Mutational analysis of an antibody Fv against a DUF433 domain-containing protein

The target is a bacterial DUF433 domain-containing protein: MTDLRERITVEEGKGGGKPCIRVMRIRVMDILDMMAGGMAPEQILEDFPYLEREDITASLACAALAVNAPAHAIAVTPAA

The starting Fv (chains H: and L:, each numbered sequentially; target residues carry no prefix) is: VH: QVQLQETGGGLVQPGGSMKISCVTSGFDFSREGMSWVRQSPGKGLEWVAEISPKKLSYTTYYAPSVKGRFTVSRDDSQNMVYLQMNNLRAEDTGIYYCAQTPISSLALAYWGQGTTVTVSS VL: DIVLTQTPLTLPVSPGQRATISCRASQSLHEKSYNFLNWYQQKPGQPPKLLVHAASTLASGVPARFSGSGSGTDFTLTIHPVEPEDFATYYCQQVLSEEDTFGGGTKLEIK

Computed backbone of the complex, before any changes:
């Protein structure tokens, strides 16, 4: 089975119910925001030595699944 | 040199409110988490609250014993962290420490000297 | 909610001897590459001081006579040789869950 499920959790009462890196206080959103702000994966791993590169890959995969969900809307400003 | 100094403690009645502060220097405050830990003779060390740095969206975390009553906040422009304590109870009595929580270690790397909060009639 | 049980509660030792302090967690603190357990020293009238993070990594400025070991649920702080300034209370802390917790402490006393 995919390693991604071993790295991403959604738990009631943890991270506001948002996807998190397994048993960590770091949300998938936090990883994505850091990259969108220009941090390289290598810099993220240096700043957070308890993370593994597979956690970054899992965060991207989780985001890709969320974007493809038919009932899920992306929270962006709609075109007028 | 890293320095942390808590202020604002004192005597307060049950049900009252108090805000304590911690001023810091000697490290890049905006890049690190900050925590509040309290200590009492009956309970030893008890983690109270934490606020993450800007890159982790200033997310706040609370011990179950204070959730809903306490609010942690920070002002990166002044290198300060705060703890607003509402609806205080006798069991909230103790010495309150602020501590630097580096994102790289998740440890309480540097501690202030503490400020005493006493909740008593 | 992760409970940390420290043993012994009080540890009498003589200077020059080895002190071994245990911390047991109610669930594993190990995730693949990391153990989420820290150790602190506290002397009377002072704040705690970080000794060890990640179970075994000594904090800056901590003497080499201190060492941390263990993984999963069982962790040990060892002091060898014990020096007079080491008589203090020692706490373990877990940082795996969103609700950090401390052990109850072990008081290292002169025998």
């Amino acid at each position: 089975m995919t390693d991604l499920r071993e790295r991403i959790t959604v738990e009631e009462g943890k991270g506001g119910g948002k996807p998190c890196i397994r048993v960590m206080r770091i949300r998938v959103m936090d990883i994505l925001d850091m990259m969108a702000g220009g941090m390289a994966p290598e810099q993220i791993l240096e700043d957070f030595p308890y993370l593994e590169r597979e956690d970054i890959t899992a965060s991207l995969a989780c985001a890709a699944l969320a974007v493809n969900a038919p009932a899920h809307a992306i929270a962006v400003t709609p075109a007028a | 040199q890293v320095q942390l100094q808590e202020t604002g403690g004192g005597l307060v009645q049950p049900g009252g409110s108090m805000k304590i502060s911690c001023v810091t220097s000697g490290f890049d405050f905006s890049r690190e988490g900050m925590s509040w830990v309290r200590q009492s003779p009956g309970k030893g060390l008890e983690w109270v609250a934490e606020i993450s740095p800007k890159k982790l969206s200033y997310t706040t975390y609370y011990a179950p014993s204070v959730k809903g009553r306490f609010t942690v906040s920070r002002d990166d422009s002044q290198n300060m962290v705060y703890l607003q304590m509402n609806n205080l109870r006798a069991e909230d009595t103790g010495i309150y420490y602020c501590a630097q929580t580096p994102i790289s270690s998740l440890a309480l790397a540097y501690w202030g000297q503490g400020t005493t909060v006493t909740v008593s009639s | 909610d992760i409970v940390l049980t420290q043993t012994p509660l009080t540890l009498p030792v003589s200077p020059g001897q080895r002190a071994t302090i245990s911390c047991r967690a109610s669930q594993s603190l190990h995730e693949k590459s990391y153990n989420f357990l820290n150790w602190y020293q506290q002397k009377p009238g002072q704040p705690p001081k970080l000794l060890v993070h990640a179970a075994s990594t000594l904090a800056s400025g901590v003497p080499a006579r201190f060492s941390g070991s263990g993984s999963g649920t069982d962790f040990t702080l060892t002091i060898h040789p014990v020096e007079p300034e080491d008589f203090a209370t020692y706490y373990c802390q877990q940082v795996l869950s969103e609700e950090d917790t401390f052990g109850g402490g072990t008081k290292l006393e002169i025998k």

Nothing here is measured in the laboratory: the structures are computed, and each effect is called from the predicted interface.

In round 1, what L:S33N produces is unaltered predicted binding. L:Ser33, in CDR-L1, only grazes target Glu52, and the asparagine finds no lasting partner. Neighbouring L:Tyr34 gains contact with Pro49 to no evident benefit, and the starting design remains the parent.

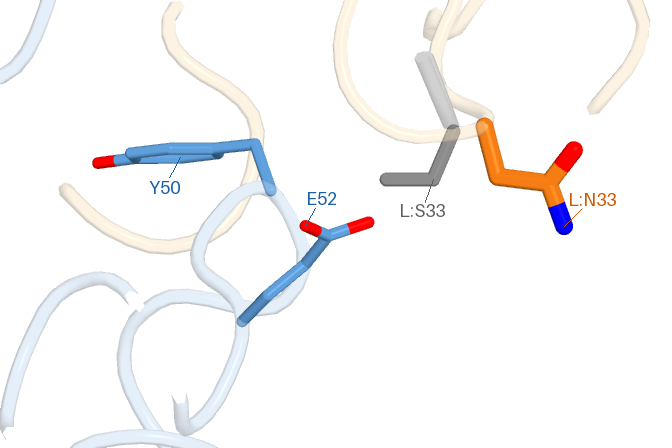
L:S33N is shown near target Tyr50 and Glu52, with the old side chain in gray, the new one in orange and target residues in blue. Here and below, any dashes link polar atoms that lie close in one sampled model; some don't hold up in repeat predictions, and the text doesn't count them.

Round 2 tests H:R31K+L:K32Y+L:E98Y, and the computed call is no difference. In CDR-L1, L:Tyr32 replaces a positive charge near Arg7 with a ring lying against Arg7, Arg22 and Glu52. In CDR-L3, L:Tyr98 still meets Lys14 and Arg25 but trades a hydrogen bond to the Gly15 backbone for a main-chain bond with Val23. Neither residue at H:31 engages the target steadily. Gains and losses may cancel, and the parent stays.

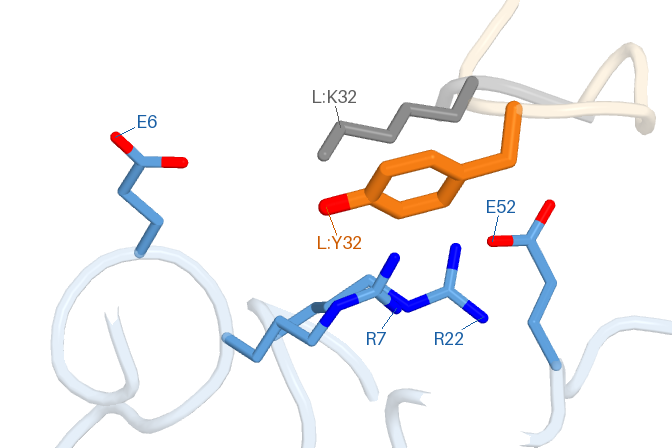
L:K32Y is shown with target Glu6, Arg7, Arg22 and Glu52.

In round 3, the predicted affinity of H:S104D+L:F36P+L:L96I is seemingly the same as the parent's. Proline gives up the contacts of L:Phe36 with Met24 and Tyr50, which suggests that this ring is dispensable here. L:Ile96 meets Val23 as leucine does, and H:104 in CDR-H3 stays at the fringe of Asp47, Pro49 and Tyr50. None of the mutations is kept.

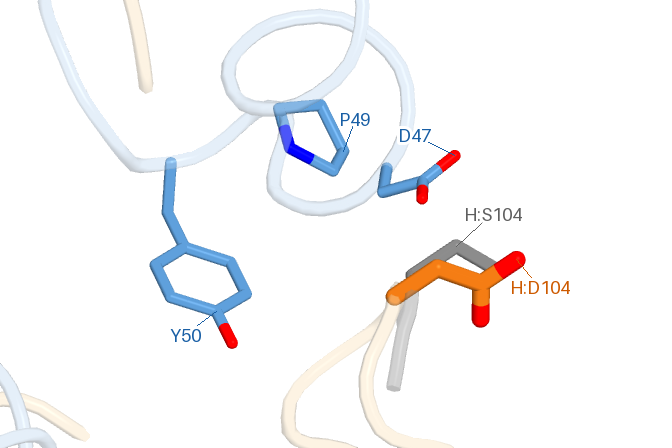
H:S104D is shown with target Asp47, Pro49 and Tyr50.

Round 4 introduces H:S52N+H:K55I+H:T101R, by the model's reckoning a stronger binder than the parent. In CDR-H2, H:Lys55 touches Met34 and forms a salt bridge with Asp47, whereas isoleucine rests against both Met34 and Met39, a nonpolar surface that plausibly suits it. H:Asn52 just reaches Arg25, which serine does not steadily do. H:Arg101 replaces a noncontacting CDR-H3 threonine and brings a normally unfavorable like charge near Arg25. The credit cannot be divided, and all three enter the new parent.

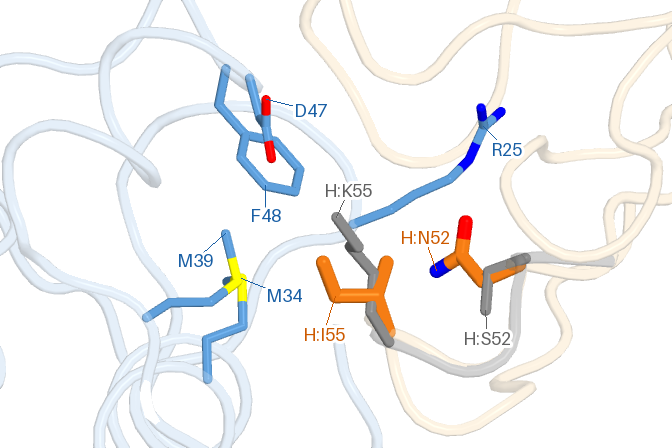
H:K55I and H:S52N are shown with target Arg25, Met34, Met39, Asp47 and Phe48.

What L:E31D+L:Y34W produces in round 5 is tighter predicted binding. L:Glu31 has no stable partner in the parent, while the shorter aspartate forms a salt bridge with Arg22. L:Tyr34 contacts Tyr50, and the broader tryptophan ring covers Pro49 as well. Nearby, L:Lys32 gains a salt bridge with Glu6. Better charge pairing, wider aromatic contact or both may be responsible, and the pair is carried forward.

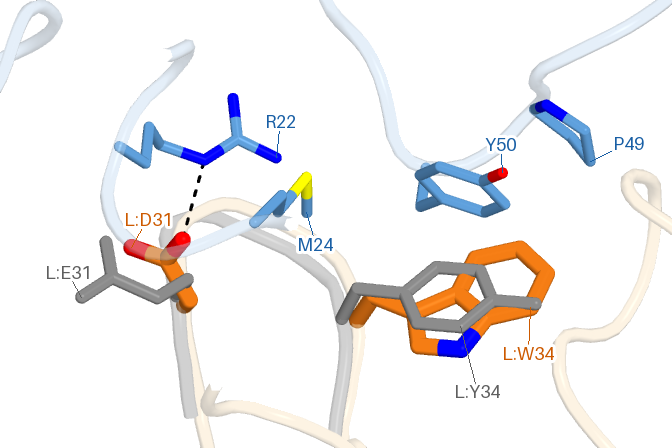
L:Y34W and L:E31D are shown with target Arg22, Met24, Pro49 and Tyr50.

Round 6 takes L:L96I alone, and the prediction is no difference. Both isomers lie against Val23, consistent with a hydrophobic contact that is indifferent to where the side chain branches. The parent keeps leucine.

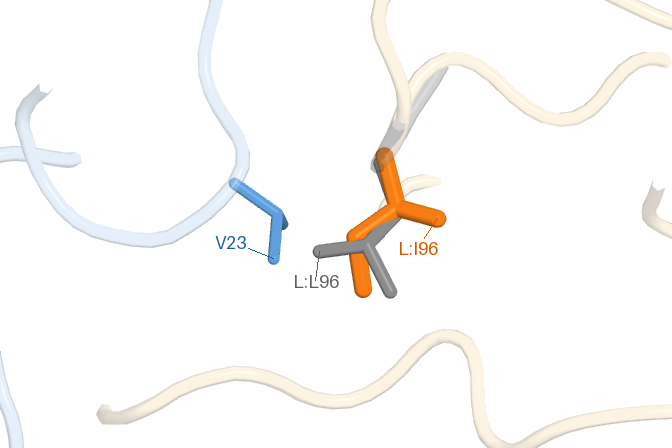
L:L96I is shown with target Val23.

In round 7, L:S97G appears to have a higher modelled affinity than the parent. L:Ser97 only skims Val23 and Arg25, whereas glycine hydrogen-bonds through its backbone to Arg25 and to the main chain of Val23. Glycine's conformational freedom may let CDR-L3 settle against this target loop, although H:Trp47 and H:Glu50 lose their packing against Arg25. The mutation is retained.

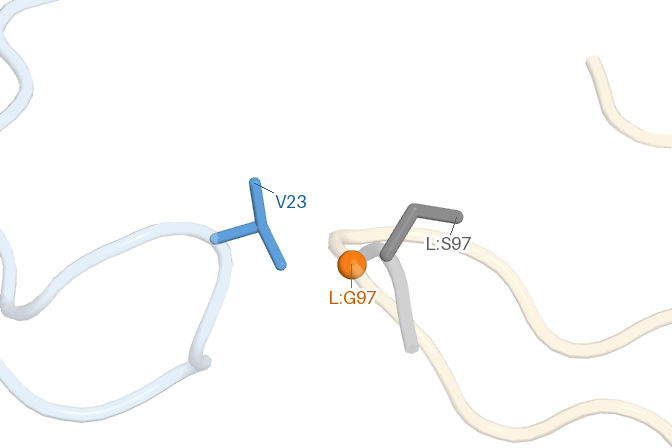
L:S97G is shown with target Val23.

By the model's reckoning, H:I103V in round 8 is as good a binder as the parent. Valine preserves both the side-chain contact with Phe48 and the backbone hydrogen bond to Tyr50, so isoleucine's extra carbon seems to add little. H:Ile55 loses touch with Phe48 at no apparent cost. The parent is unchanged.

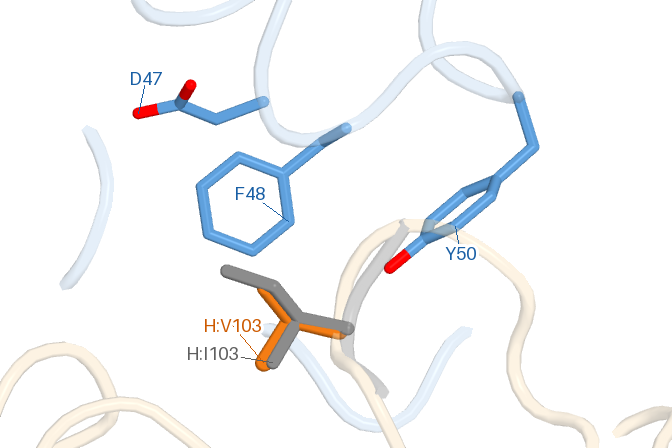
H:I103V is shown with target Asp47, Phe48 and Tyr50.

In round 9, H:R101T+L:G97S+L:D100S leaves predicted binding unaltered. The backbone bonds of L:Gly97 disappear, as does the salt bridge from L:Asp100 to Arg25, but threonine also removes the positive charge of H:Arg101 from beside Arg25. These changes might offset each other, though the contacts do not establish why undoing round 7 costs nothing here. The variant is set aside.

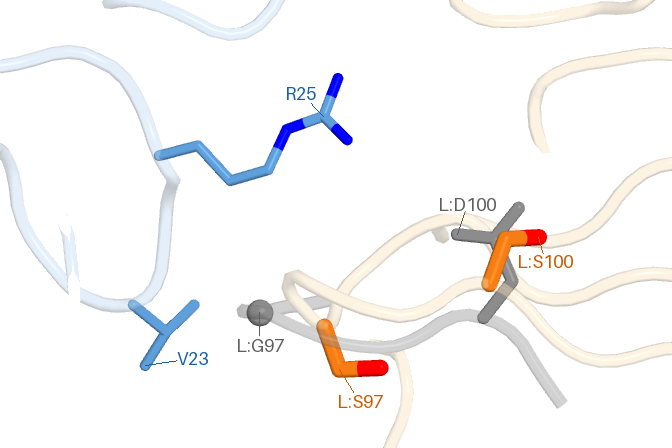
L:G97S and L:D100S are shown with target Val23 and Arg25.

Round 10 tests H:L56H+L:E99S, and the computed call is far worse. H:Leu56 sits against Ile26, Asp30 and Phe48, and the more polar histidine loses Ile26. Other CDR-H2 contacts go too, including the hydrogen bond from H:Ser57 to Asp30. L:Glu99 has only a glancing contact with Arg25, which serine lacks. A poor fit at H:56 is the likelier cause, although the mutations are not separated. Both are discarded.

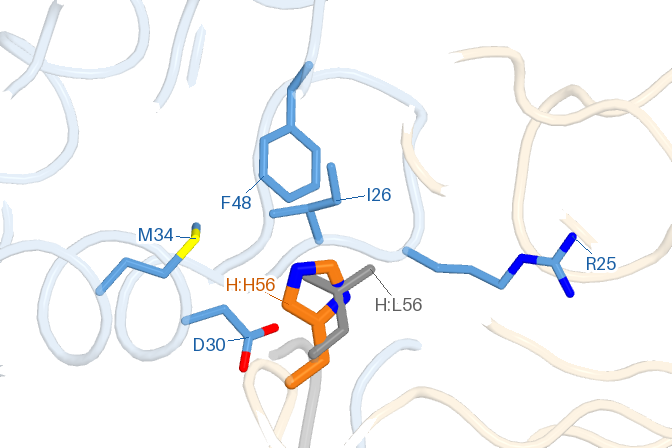
H:L56H is shown with target Arg25, Ile26, Asp30, Met34 and Phe48.

In round 11, the predicted affinity of L:S33N+L:L96Y+L:D100E is seemingly higher than the parent's. Where serine only brushes Glu52, L:Asn33 now hydrogen-bonds to the Pro49 backbone and leans on Tyr50. L:Tyr96 maintains the Val23 contact, and the longer L:Glu100 keeps the Arg25 salt bridge while also lying along that residue, as H:Trp47 and H:Glu50 do again. L:Gly97 loses its bond to Arg25. Because L:S33N alone is neutral in round 1, any contribution from it probably depends on its surroundings, perhaps the adjacent L:Trp34. This variant becomes the parent.

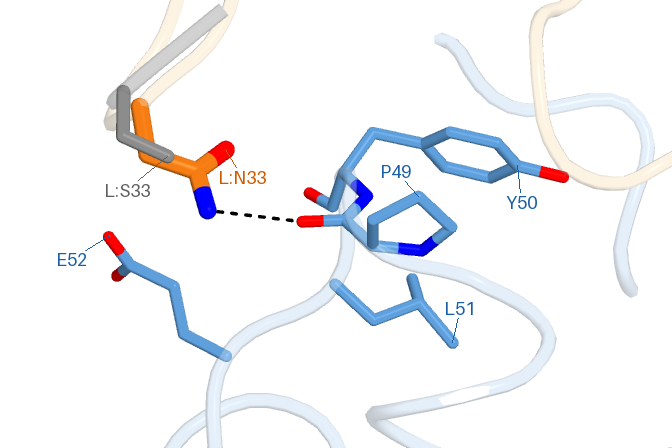
L:S33N is shown with target Pro49, Tyr50, Leu51 and Glu52.

Round 12 introduces H:R101Q, which the model reckons a weaker binder than the parent. Glutamine makes no lasting target contact and removes the like charge near Arg25, so simple electrostatics would suggest the opposite result. The surroundings of Arg25 rearrange: H:Trp47 loses contact, H:Glu50 exchanges packing for a salt bridge, and H:Tyr61 replaces H:Asn52 in bonding to its backbone. Arginine may help organize this site, but the contacts give no clear explanation. The parent keeps H:Arg101.

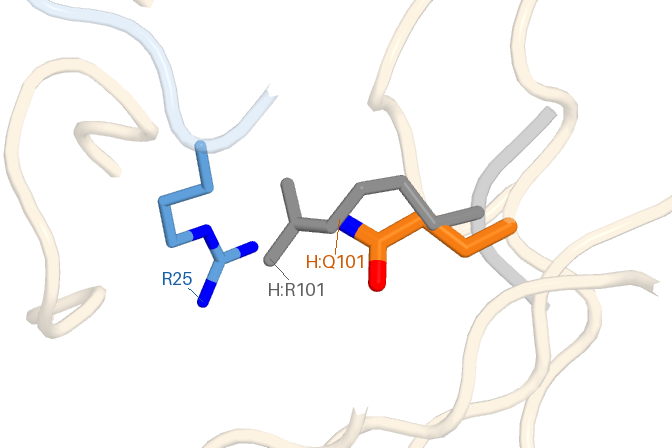
H:R101Q is shown with target Arg25.

What H:L56V+H:S104D+L:N33E produces in round 13 is weaker predicted binding. H:Val56 retains leucine's partners, and H:Asp104 makes firmer contact with Pro49 than serine does. L:Glu33, however, loses asparagine's hold on Pro49 and Tyr50, and adjacent L:Lys32 parts from Glu6 and Arg7. The losses point to CDR-L1, where an acid may be unwelcome near Glu52, though a cost from the smaller valine cannot be excluded. The parent stands.

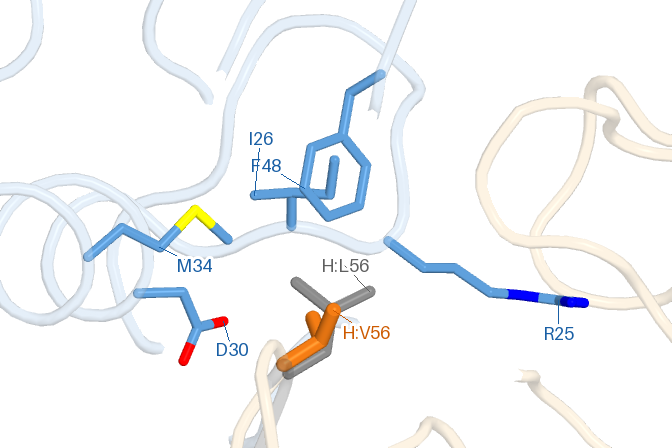
H:L56V is shown with target Arg25, Ile26, Asp30, Met34 and Phe48.

For H:L56S+H:I103F in round 14, the predicted outcome is far worse. The small, polar H:Ser56 abandons Ile26 and Phe48 and only grazes Arg27 and Asp30. As in round 10, H:Ser57 loses its hydrogen bond to Asp30. H:Phe103 reproduces isoleucine's contacts with Phe48 and Tyr50, so the loss of leucine is again the more plausible cause. Neither mutation is kept.

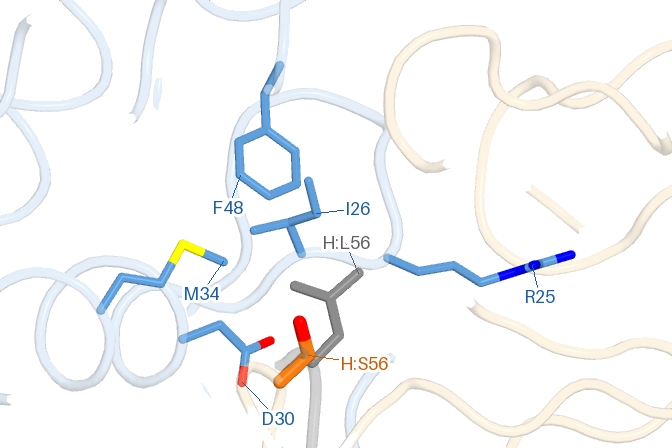
H:L56S is shown with target Arg25, Ile26, Asp30, Met34 and Phe48.

In round 15, H:I55N+H:I103W+H:L106S appears to have a much lower modelled affinity than the parent. H:Ile55 lies against Met34 and Phe48, whereas asparagine scarcely reaches Asp30 and Met34. Serine likewise loses most of the contact between H:Leu106 and Tyr50. H:Trp103 keeps isoleucine's interactions, although its bulk could carry a cost. Lost hydrophobic contact is a reasonable explanation, and the variant is dropped.

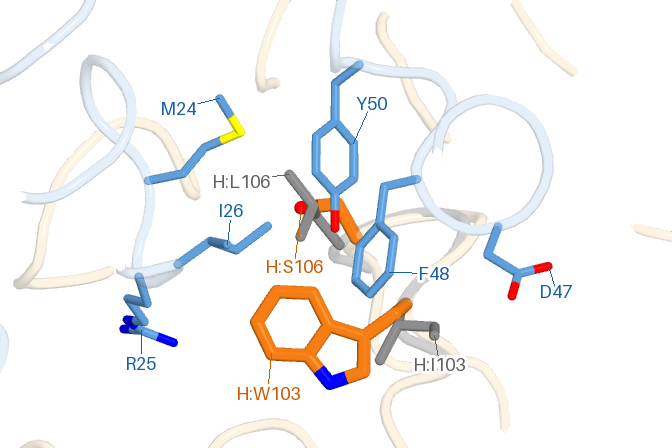
H:I103W and H:L106S are shown with target Met24, Arg25, Ile26, Asp47, Phe48 and Tyr50.

The best design is the parent established in round 11, which carries H:S52N+H:K55I+H:T101R+L:E31D+L:S33N+L:Y34W+L:L96Y+L:S97G+L:D100E. It is predicted to bind far better than the starting Fv, and its interface is modelled with confidence.

Its sequence is: VH: QVQLQETGGGLVQPGGSMKISCVTSGFDFSREGMSWVRQSPGKGLEWVAEINPKILSYTTYYAPSVKGRFTVSRDDSQNMVYLQMNNLRAEDTGIYYCAQRPISSLALAYWGQGTTVTVSS VL: DIVLTQTPLTLPVSPGQRATISCRASQSLHDKNWNFLNWYQQKPGQPPKLLVHAASTLASGVPARFSGSGSGTDFTLTIHPVEPEDFATYYCQQVYGEEETFGGGTKLEIK

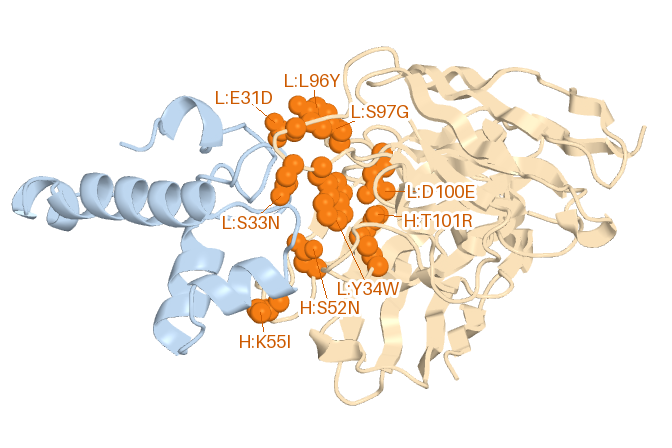
The whole final complex is shown with the target in pale blue, the binder in pale orange and the side chains that differ from the start as orange spheres.

Overall, the predictions favor hydrophobic coverage of target Ile26, Met34 and Phe48 through Tyr50. This comes from isoleucine at H:55, leucine at H:56 and H:106, isoleucine or valine at H:103, and tryptophan at L:34. At the edges, H:Ser57 hydrogen-bonds to Arg27 and Asp30, and L:Asn33 to the Pro49 backbone. Along the basic loop from Arg22 to Arg25, they favor acidic partners, with aspartate at L:31 for Arg22 and glutamate at L:100 for Arg25, alongside a nonpolar or aromatic residue at L:96 for Val23. Glycine at L:97 and arginine at H:101 each have support from a single-mutation comparison, although round 9 suggests that both preferences depend on context.

The predictions most strongly disfavor variants that put polar residues at H:56, or at H:55 and H:106 together, though each of these is tested alongside other mutations. Glutamine at H:101 is also disfavored, and glutamate at L:33 is suspect. A nearby like charge is therefore not reason enough to replace a residue, and the hydrophobic contacts of the heavy-chain loops appear the most important to preserve.